User: The target is a Clostridium N-acetylmuramoyl-L-alanine amidase, or possibly one domain of it: MHLVNGSTISLDAGYKCYPNADSIGNRLEEQYTKEVLNLVIEKLNALGYEAIDCTPWNEKFNFVGDSLSYRVRNINKLNSSLHLEFSFHLYHKKAIECWVSGYGKAFKFAEKILKEVSTLNYYDRGVKLGENYLISHNNMPTIIIRLFFEESIERCRKDELNAIATNIVNAITSE

The starting design is a 79-residue minibinder: MDENYAYLTVYTDKGTYEYSIPLDKNAKERAKEILLTLAKKADIYAVVIDGFQNKEEVEEVFEVVKKIIRDHLKKIEKR

Predicted starting complex, target first:
Amino acid sequence: MHLVNGSTISLDAGYKCYPNADSIGNRLEEQYTKEVLNLVIEKLNALGYEAIDCTPWNEKFNFVGDSLSYRVRNINKLNSSLHLEFSFHLYHKKAIECWVSGYGKAFKFAEKILKEVSTLNYYDRGVKLGENYLISHNNMPTIIIRLFFEESIERCRKDELNAIATNIVNAITSE
Amino acid sequence: MDENYAYLTVYTDKGTYEYSIPLDKNAKERAKEILLTLAKKADIYAVVIDGFQNKEEVEEVFEVVKKIIRDHLKKIEKR
Repeated sequence: MHLVNGSTISLDAGYKCYPNADSIGNRLEEQYTKEVLNLVIEKLNALGYEAIDCTPWNEKFNFVGDSLSYRVRNINKLNSSLHLEFSFHLYHKKAIECWVSGYGKAFKFAEKILKEVSTLNYYDRGVKLGENYLISHNNMPTIIIRLFFEESIERCRKDELNAIATNIVNAITSE
Repeated sequence: MDENYAYLTVYTDKGTYEYSIPLDKNAKERAKEILLTLAKKADIYAVVIDGFQNKEEVEEVFEVVKKIIRDHLKKIEKR
């Protein structure tokens, strides 16, 4: 199973990475999320997909819920085939998990993403059933991709972020 | 062994809360009670469930989560 060639995919950086919520997230978490998001968009565009960044970079929100509501409204104006949200989190080891609402298309894509990224020595924490505003209210299959990095590592290298993005793109565009 | 647990992770404006719930006949109702109690103290914006094997139980718990999140976001949209 793969995204139909040339289809539209929407993406956002998770709530911890929006510009006005410094008190919610770590700067490295936000930086890595933004970098992976941009790399995934670049690679999807290069393959002929229409990849649309739905992150409200130029907005300011006092509360996480305001950002989530705004994102859903803008995402649902699109007829995208899949929505991906990215976030990085501090953890005691490199790991990946995905949140989906059920066992449909999003679940199948999430399993492929976990399989591909785990080849980069990311521990596969599995596909979790979760509910948040995006998963509940988005009109298309939606996956929350949560990436974890070690606190003791000051930086995730540029080539590592590029490899993560490559493997995510391969997971959703290949058979 | 017959010991099974479900795990509930609740993301709020006050922090992240993790619960282990024994998988017995009361697990579903215990999860709902945790969520409703926490919603009185904090703004819940995400819940993740792991370890439940009964789809109907997961759906019932998620209906409570959807209502909590929807009610919170309606309040935000009115501002």

Where do they meet?

Reply: The binder's third strand pairs with the target's backbone at L129 and E131, beside target W99 and K128. Its second helix runs from target L129 past Y133 toward G65. All structures and binding changes here are computational predictions, not observations.

User: The starting design is the first template. What about V to D at position 48, with L to F at position 73?

Reply: Strand residue V48 touches target W99 and K128, and helix residue L73 touches target G65 and Y133. This variant underperforms in silico. F73 reaches target S69, Y133 and H137. D48 forms a salt bridge with K128 but sits near the target's negative E97, and binder I49 loses its backbone hydrogen bond. Charge repulsion may contribute, though neither mutation is isolated.

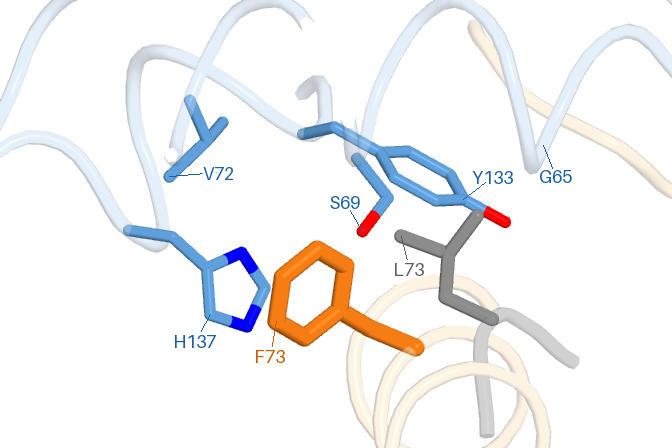
L to F at position 73 near target S69, Y133 and H137, with the old side chain gray, the new one orange and target residues blue. Here and below, any dashes link polar atoms that lie close in one sampled model; some don't hold up in repeat predictions, and the text doesn't count them.

User: F to R at position 62, with V to Y at position 65?

Reply: Both sit in the second helix, F62 covering target L129, G130 and E131, and V65 touching E131. Predicted binding is weaker. No reliable pose emerges, so contacts cannot explain why.

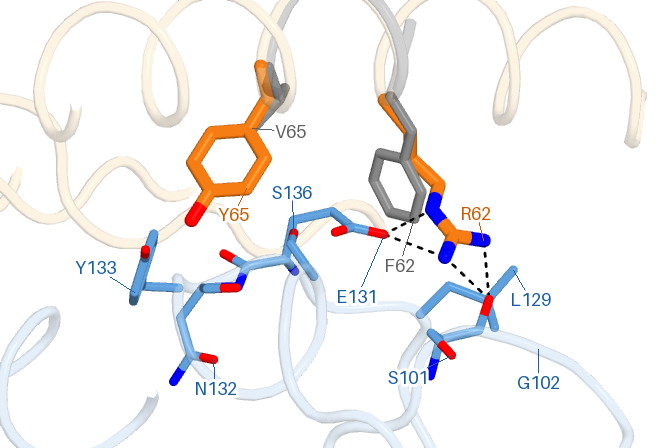
F to R at position 62 and V to Y at position 65, near target L129 and E131.

User: A to P at position 46, with L to F at position 73?

Reply: Strand residue A46 rests against target W99 and N132, and L73 against G65 and Y133. The pair is predicted to weaken binding, and the pose is uncertain. Proline lacks a backbone NH and could distort the pairing strand.

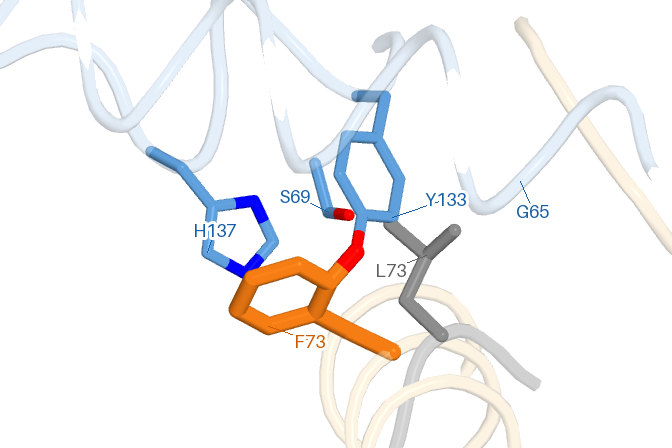
L to F at position 73, near target Y133 and H137.

User: L to A at position 73?

Reply: This trims the leucine lying against target G65 and Y133. Predicted binding is about the same. Alanine retains only Y133, suggesting the G65 contact adds little.

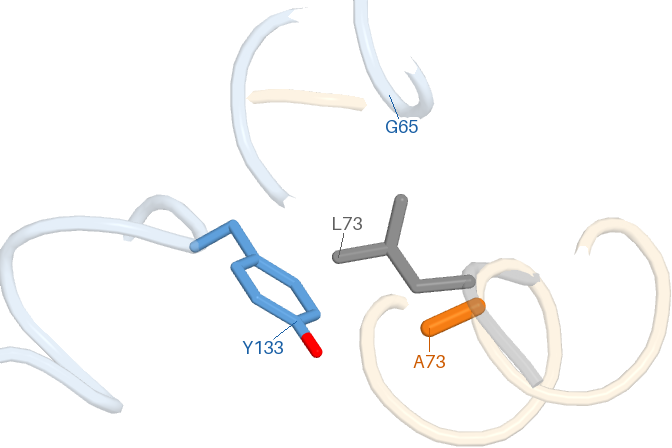
L to A at position 73, with target G65 and Y133.

User: And L to V at position 73?

Reply: Valine replaces that same leucine and performs on a par with it in silico. It too touches only target Y133.

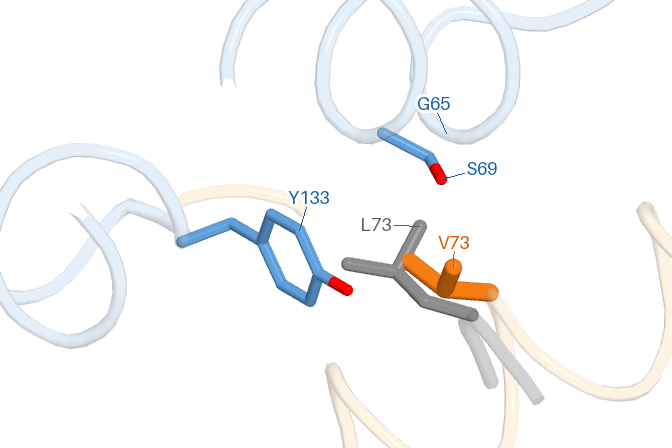
L to V at position 73, with target G65, S69 and Y133.

User: K to Q at position 66, with E to D at position 77?

Reply: On the second helix, K66 touches target E131 and E77 grazes target S69. Predicted binding hardly changes. Q66 keeps E131 and adds target S136, while D77 has no consistent partner. The lysine's charge seems dispensable.

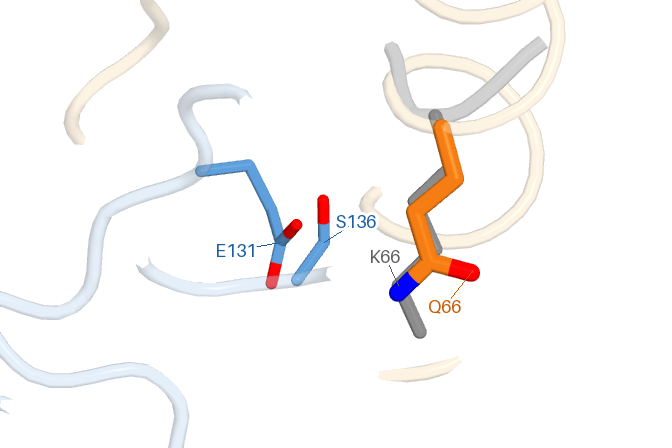
K to Q at position 66, with target E131 and S136.

User: A to Y at position 46?

Reply: The alanine's methyl group sits against target W99 and N132. Tyrosine underperforms in silico, with no dependable pose. Its ring probably lacks room beside the paired strands.

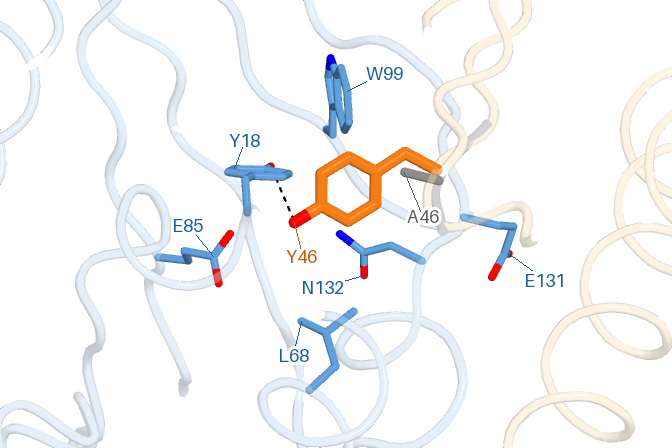
A to Y at position 46, near target W99, E131 and N132.

User: R to T at position 70?

Reply: Helix residue R70 only brushes target H137. Predicted binding stays level. Threonine makes the same marginal contact, so little seems at stake in this pose.

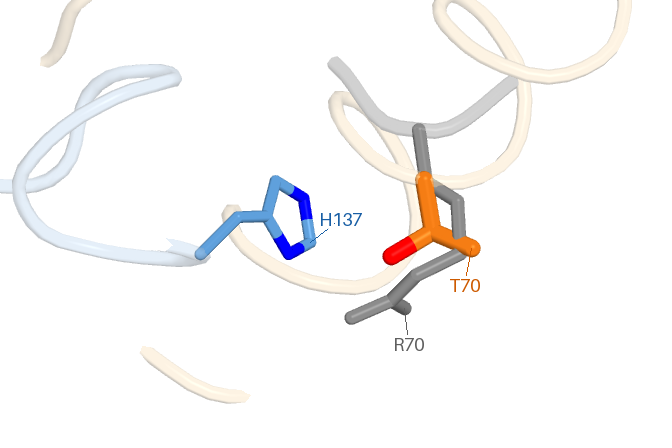
R to T at position 70, with target H137.

User: V to A at position 58?

Reply: V58, in the second helix, touches target L129. The mutation is predicted to strengthen binding, and this variant becomes the template. Alanine merely skims target Y103 and L129, but binder V48, I49 and E59 gain contacts with target G130, L129 and Y103, respectively. Removing bulk may let the neighbors settle closer.

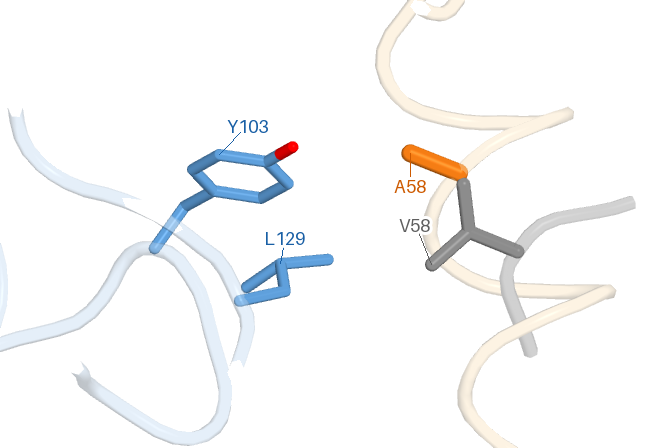
V to A at position 58, with target Y103 and L129.

User: Y to F at position 7, with F to L at position 62?

Reply: Y7, on the first strand, has no regular target partner, while F62 now spans target S101, L129, G130 and E131. Predicted binding is weaker. F7 also stays clear, L62 gives up S101 and E131, and the new contacts of binder V48 and E59 disappear. Leucine's shorter reach is a plausible but unisolated cause.

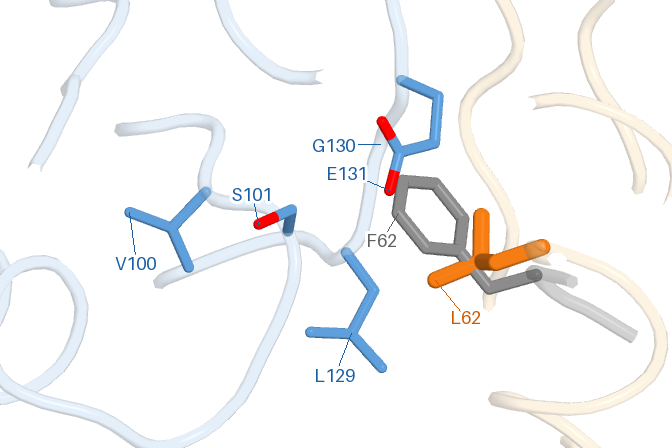
F to L at position 62, near target S101, L129, G130 and E131.

User: F to Q at position 62?

Reply: This removes the ring spanning target S101 and L129 through E131. The variant roughly matches the template in silico. Glutamine hydrogen-bonds to target E131 and the backbone of V100 and G102, and binder K66 bonds to S101. These polar contacts may offset packing lost at binder V48 and I49.

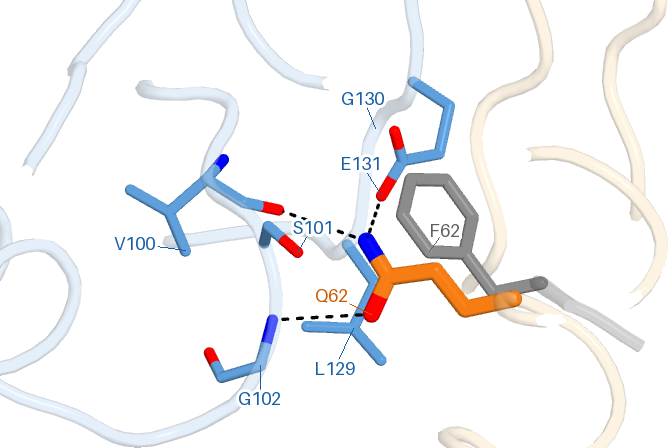
F to Q at position 62, with target V100, S101, G102 and E131.

User: F to W at position 62?

Reply: A larger ring takes phenylalanine's place over the same target patch. Predicted binding is far weaker, and no convincing pose is found. The space may hold phenylalanine or glutamine but be too tight for tryptophan.

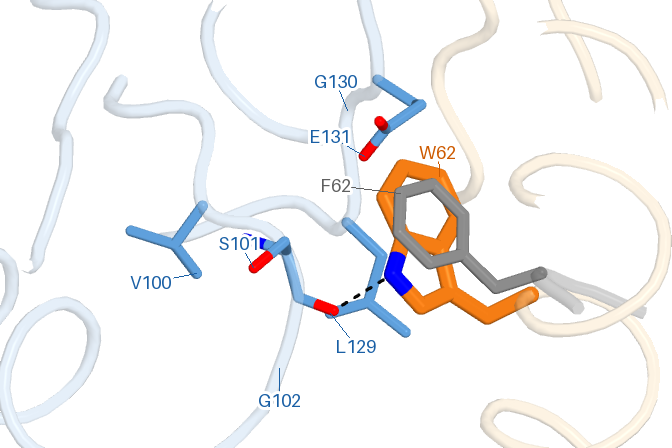
F to W at position 62, near target S101, L129 and E131.

User: I to Y at position 49?

Reply: Strand residue I49 both nestles against target L129 and hydrogen-bonds to its backbone. Tyrosine is predicted to weaken binding. The backbone bond survives, but the side-chain packing goes, as does a salt bridge from binder R79 to target D66. A compact aliphatic group apparently fits L129 better.

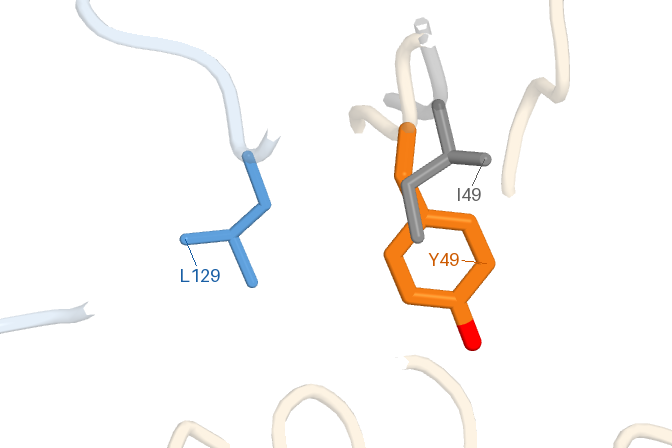
I to Y at position 49, with target L129.

User: D to S at position 13, with E to L at position 59?

Reply: Loop residue D13 makes no lasting target contact, and helix residue E59 touches target Y103. The variant outperforms the template in silico and replaces it. S13 remains free, L59 meets Y103, binder Y11 gains a hydrogen bond to target R146, and binder Y45 reaches Y133. Leucine plausibly suits an aromatic neighbor better than glutamate does, but either mutation could be responsible.

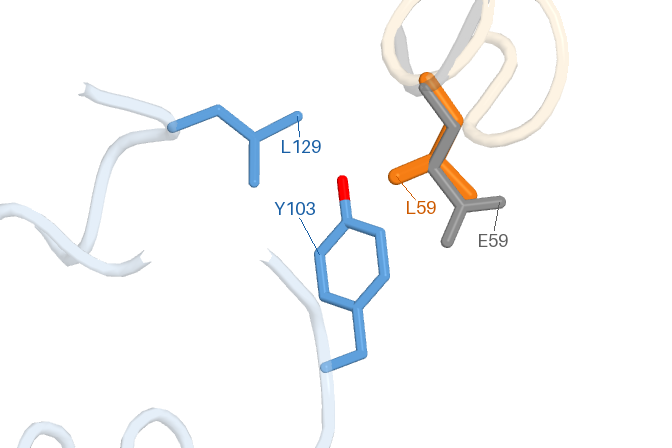
E to L at position 59, with target Y103 and L129.

User: A to L at position 46, with H to Y at position 72?

Reply: A46 touches target W99 and N132, while helix residue H72 lies against target Y133 and hydrogen-bonds to it. Together the mutations underperform in silico. L46 keeps its partners, but Y72 leaves Y133 and only grazes target V64, and binder Y11 loses W99 and R146. Crowding at 46, the lost histidine bond, or both may be to blame.

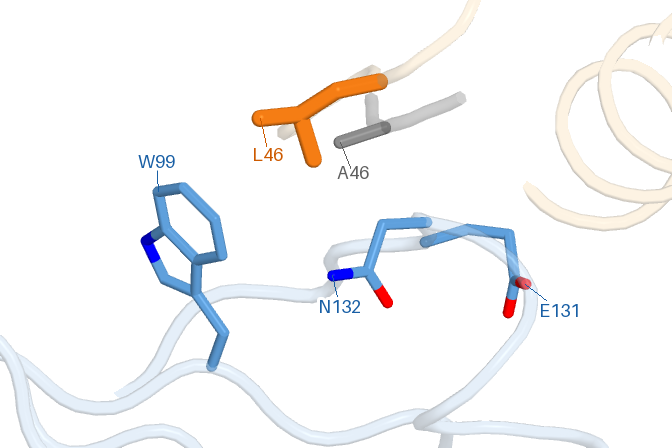
A to L at position 46, with target W99, E131 and N132.

User: L to F at position 73 by itself?

Reply: In this template, L73 touches target S69, Y133 and H137. Predicted binding is much stronger, and the mutation is kept. Phenylalanine contacts target N132, Y133, S136 and H137, and binder R70 gains a salt bridge to E131 and a hydrogen bond to S136, though some packing is lost elsewhere. The ring probably seats the helix against the target's aromatic side chains. The earlier F73 variants may owe their weaker predictions to the accompanying mutations or to the older template.

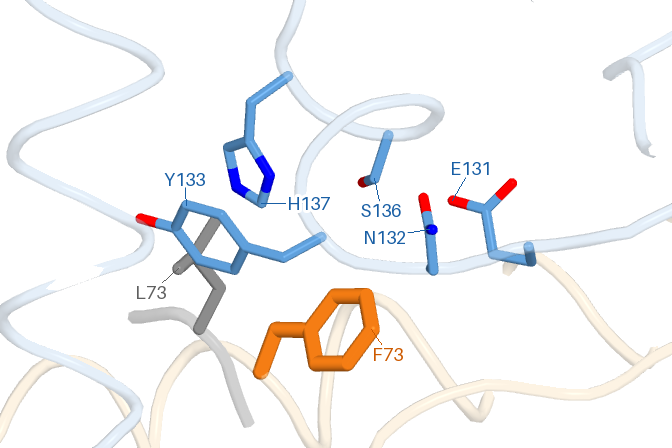
L to F at position 73, with the old binder overlaid on the new pose, near target N132, Y133, S136 and H137.

User: Which design is best overall?

Reply: That one, combining S13, A58, L59 and F73. It far outperforms the starting design in silico, with a confidently modelled interface: MDENYAYLTVYTSKGTYEYSIPLDKNAKERAKEILLTLAKKADIYAVVIDGFQNKEEALEVFEVVKKIIRDHFKKIEKR

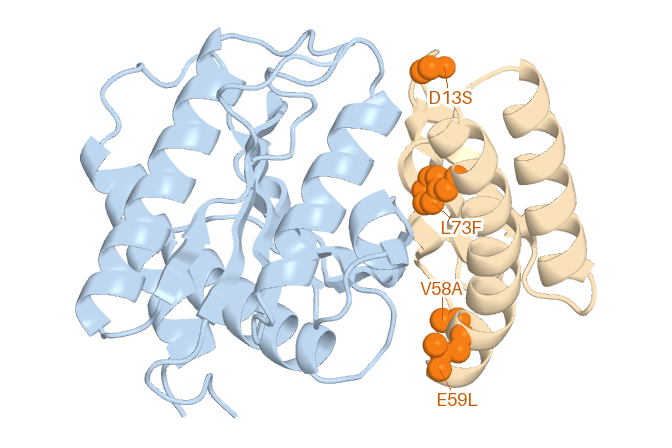
The final complex, with the target pale blue, the binder pale orange and side chains that differ from the start as orange spheres.

User: What does this target want from a binder?

Reply: The predictions favor backbone pairing from binder V47 and I49 to target E131 and L129. Along that strand they favor small A46 beside target W99, uncharged V48, aliphatic I49, and D50 for a salt bridge to target K128.

On the helix, they favor a small residue at 58, perhaps leucine at 59 against target Y103, and phenylalanine or glutamine at 62. Phenylalanine suits 73, against target Y133 and H137, in a pose where binder R70 engages E131 and S136.

They argue against tyrosine at 46 or 49 and especially tryptophan at 62. With less certainty, since these come only in pairs, they also disfavor proline or leucine at 46, leucine or arginine at 62, and a negative charge at 48 near target E97.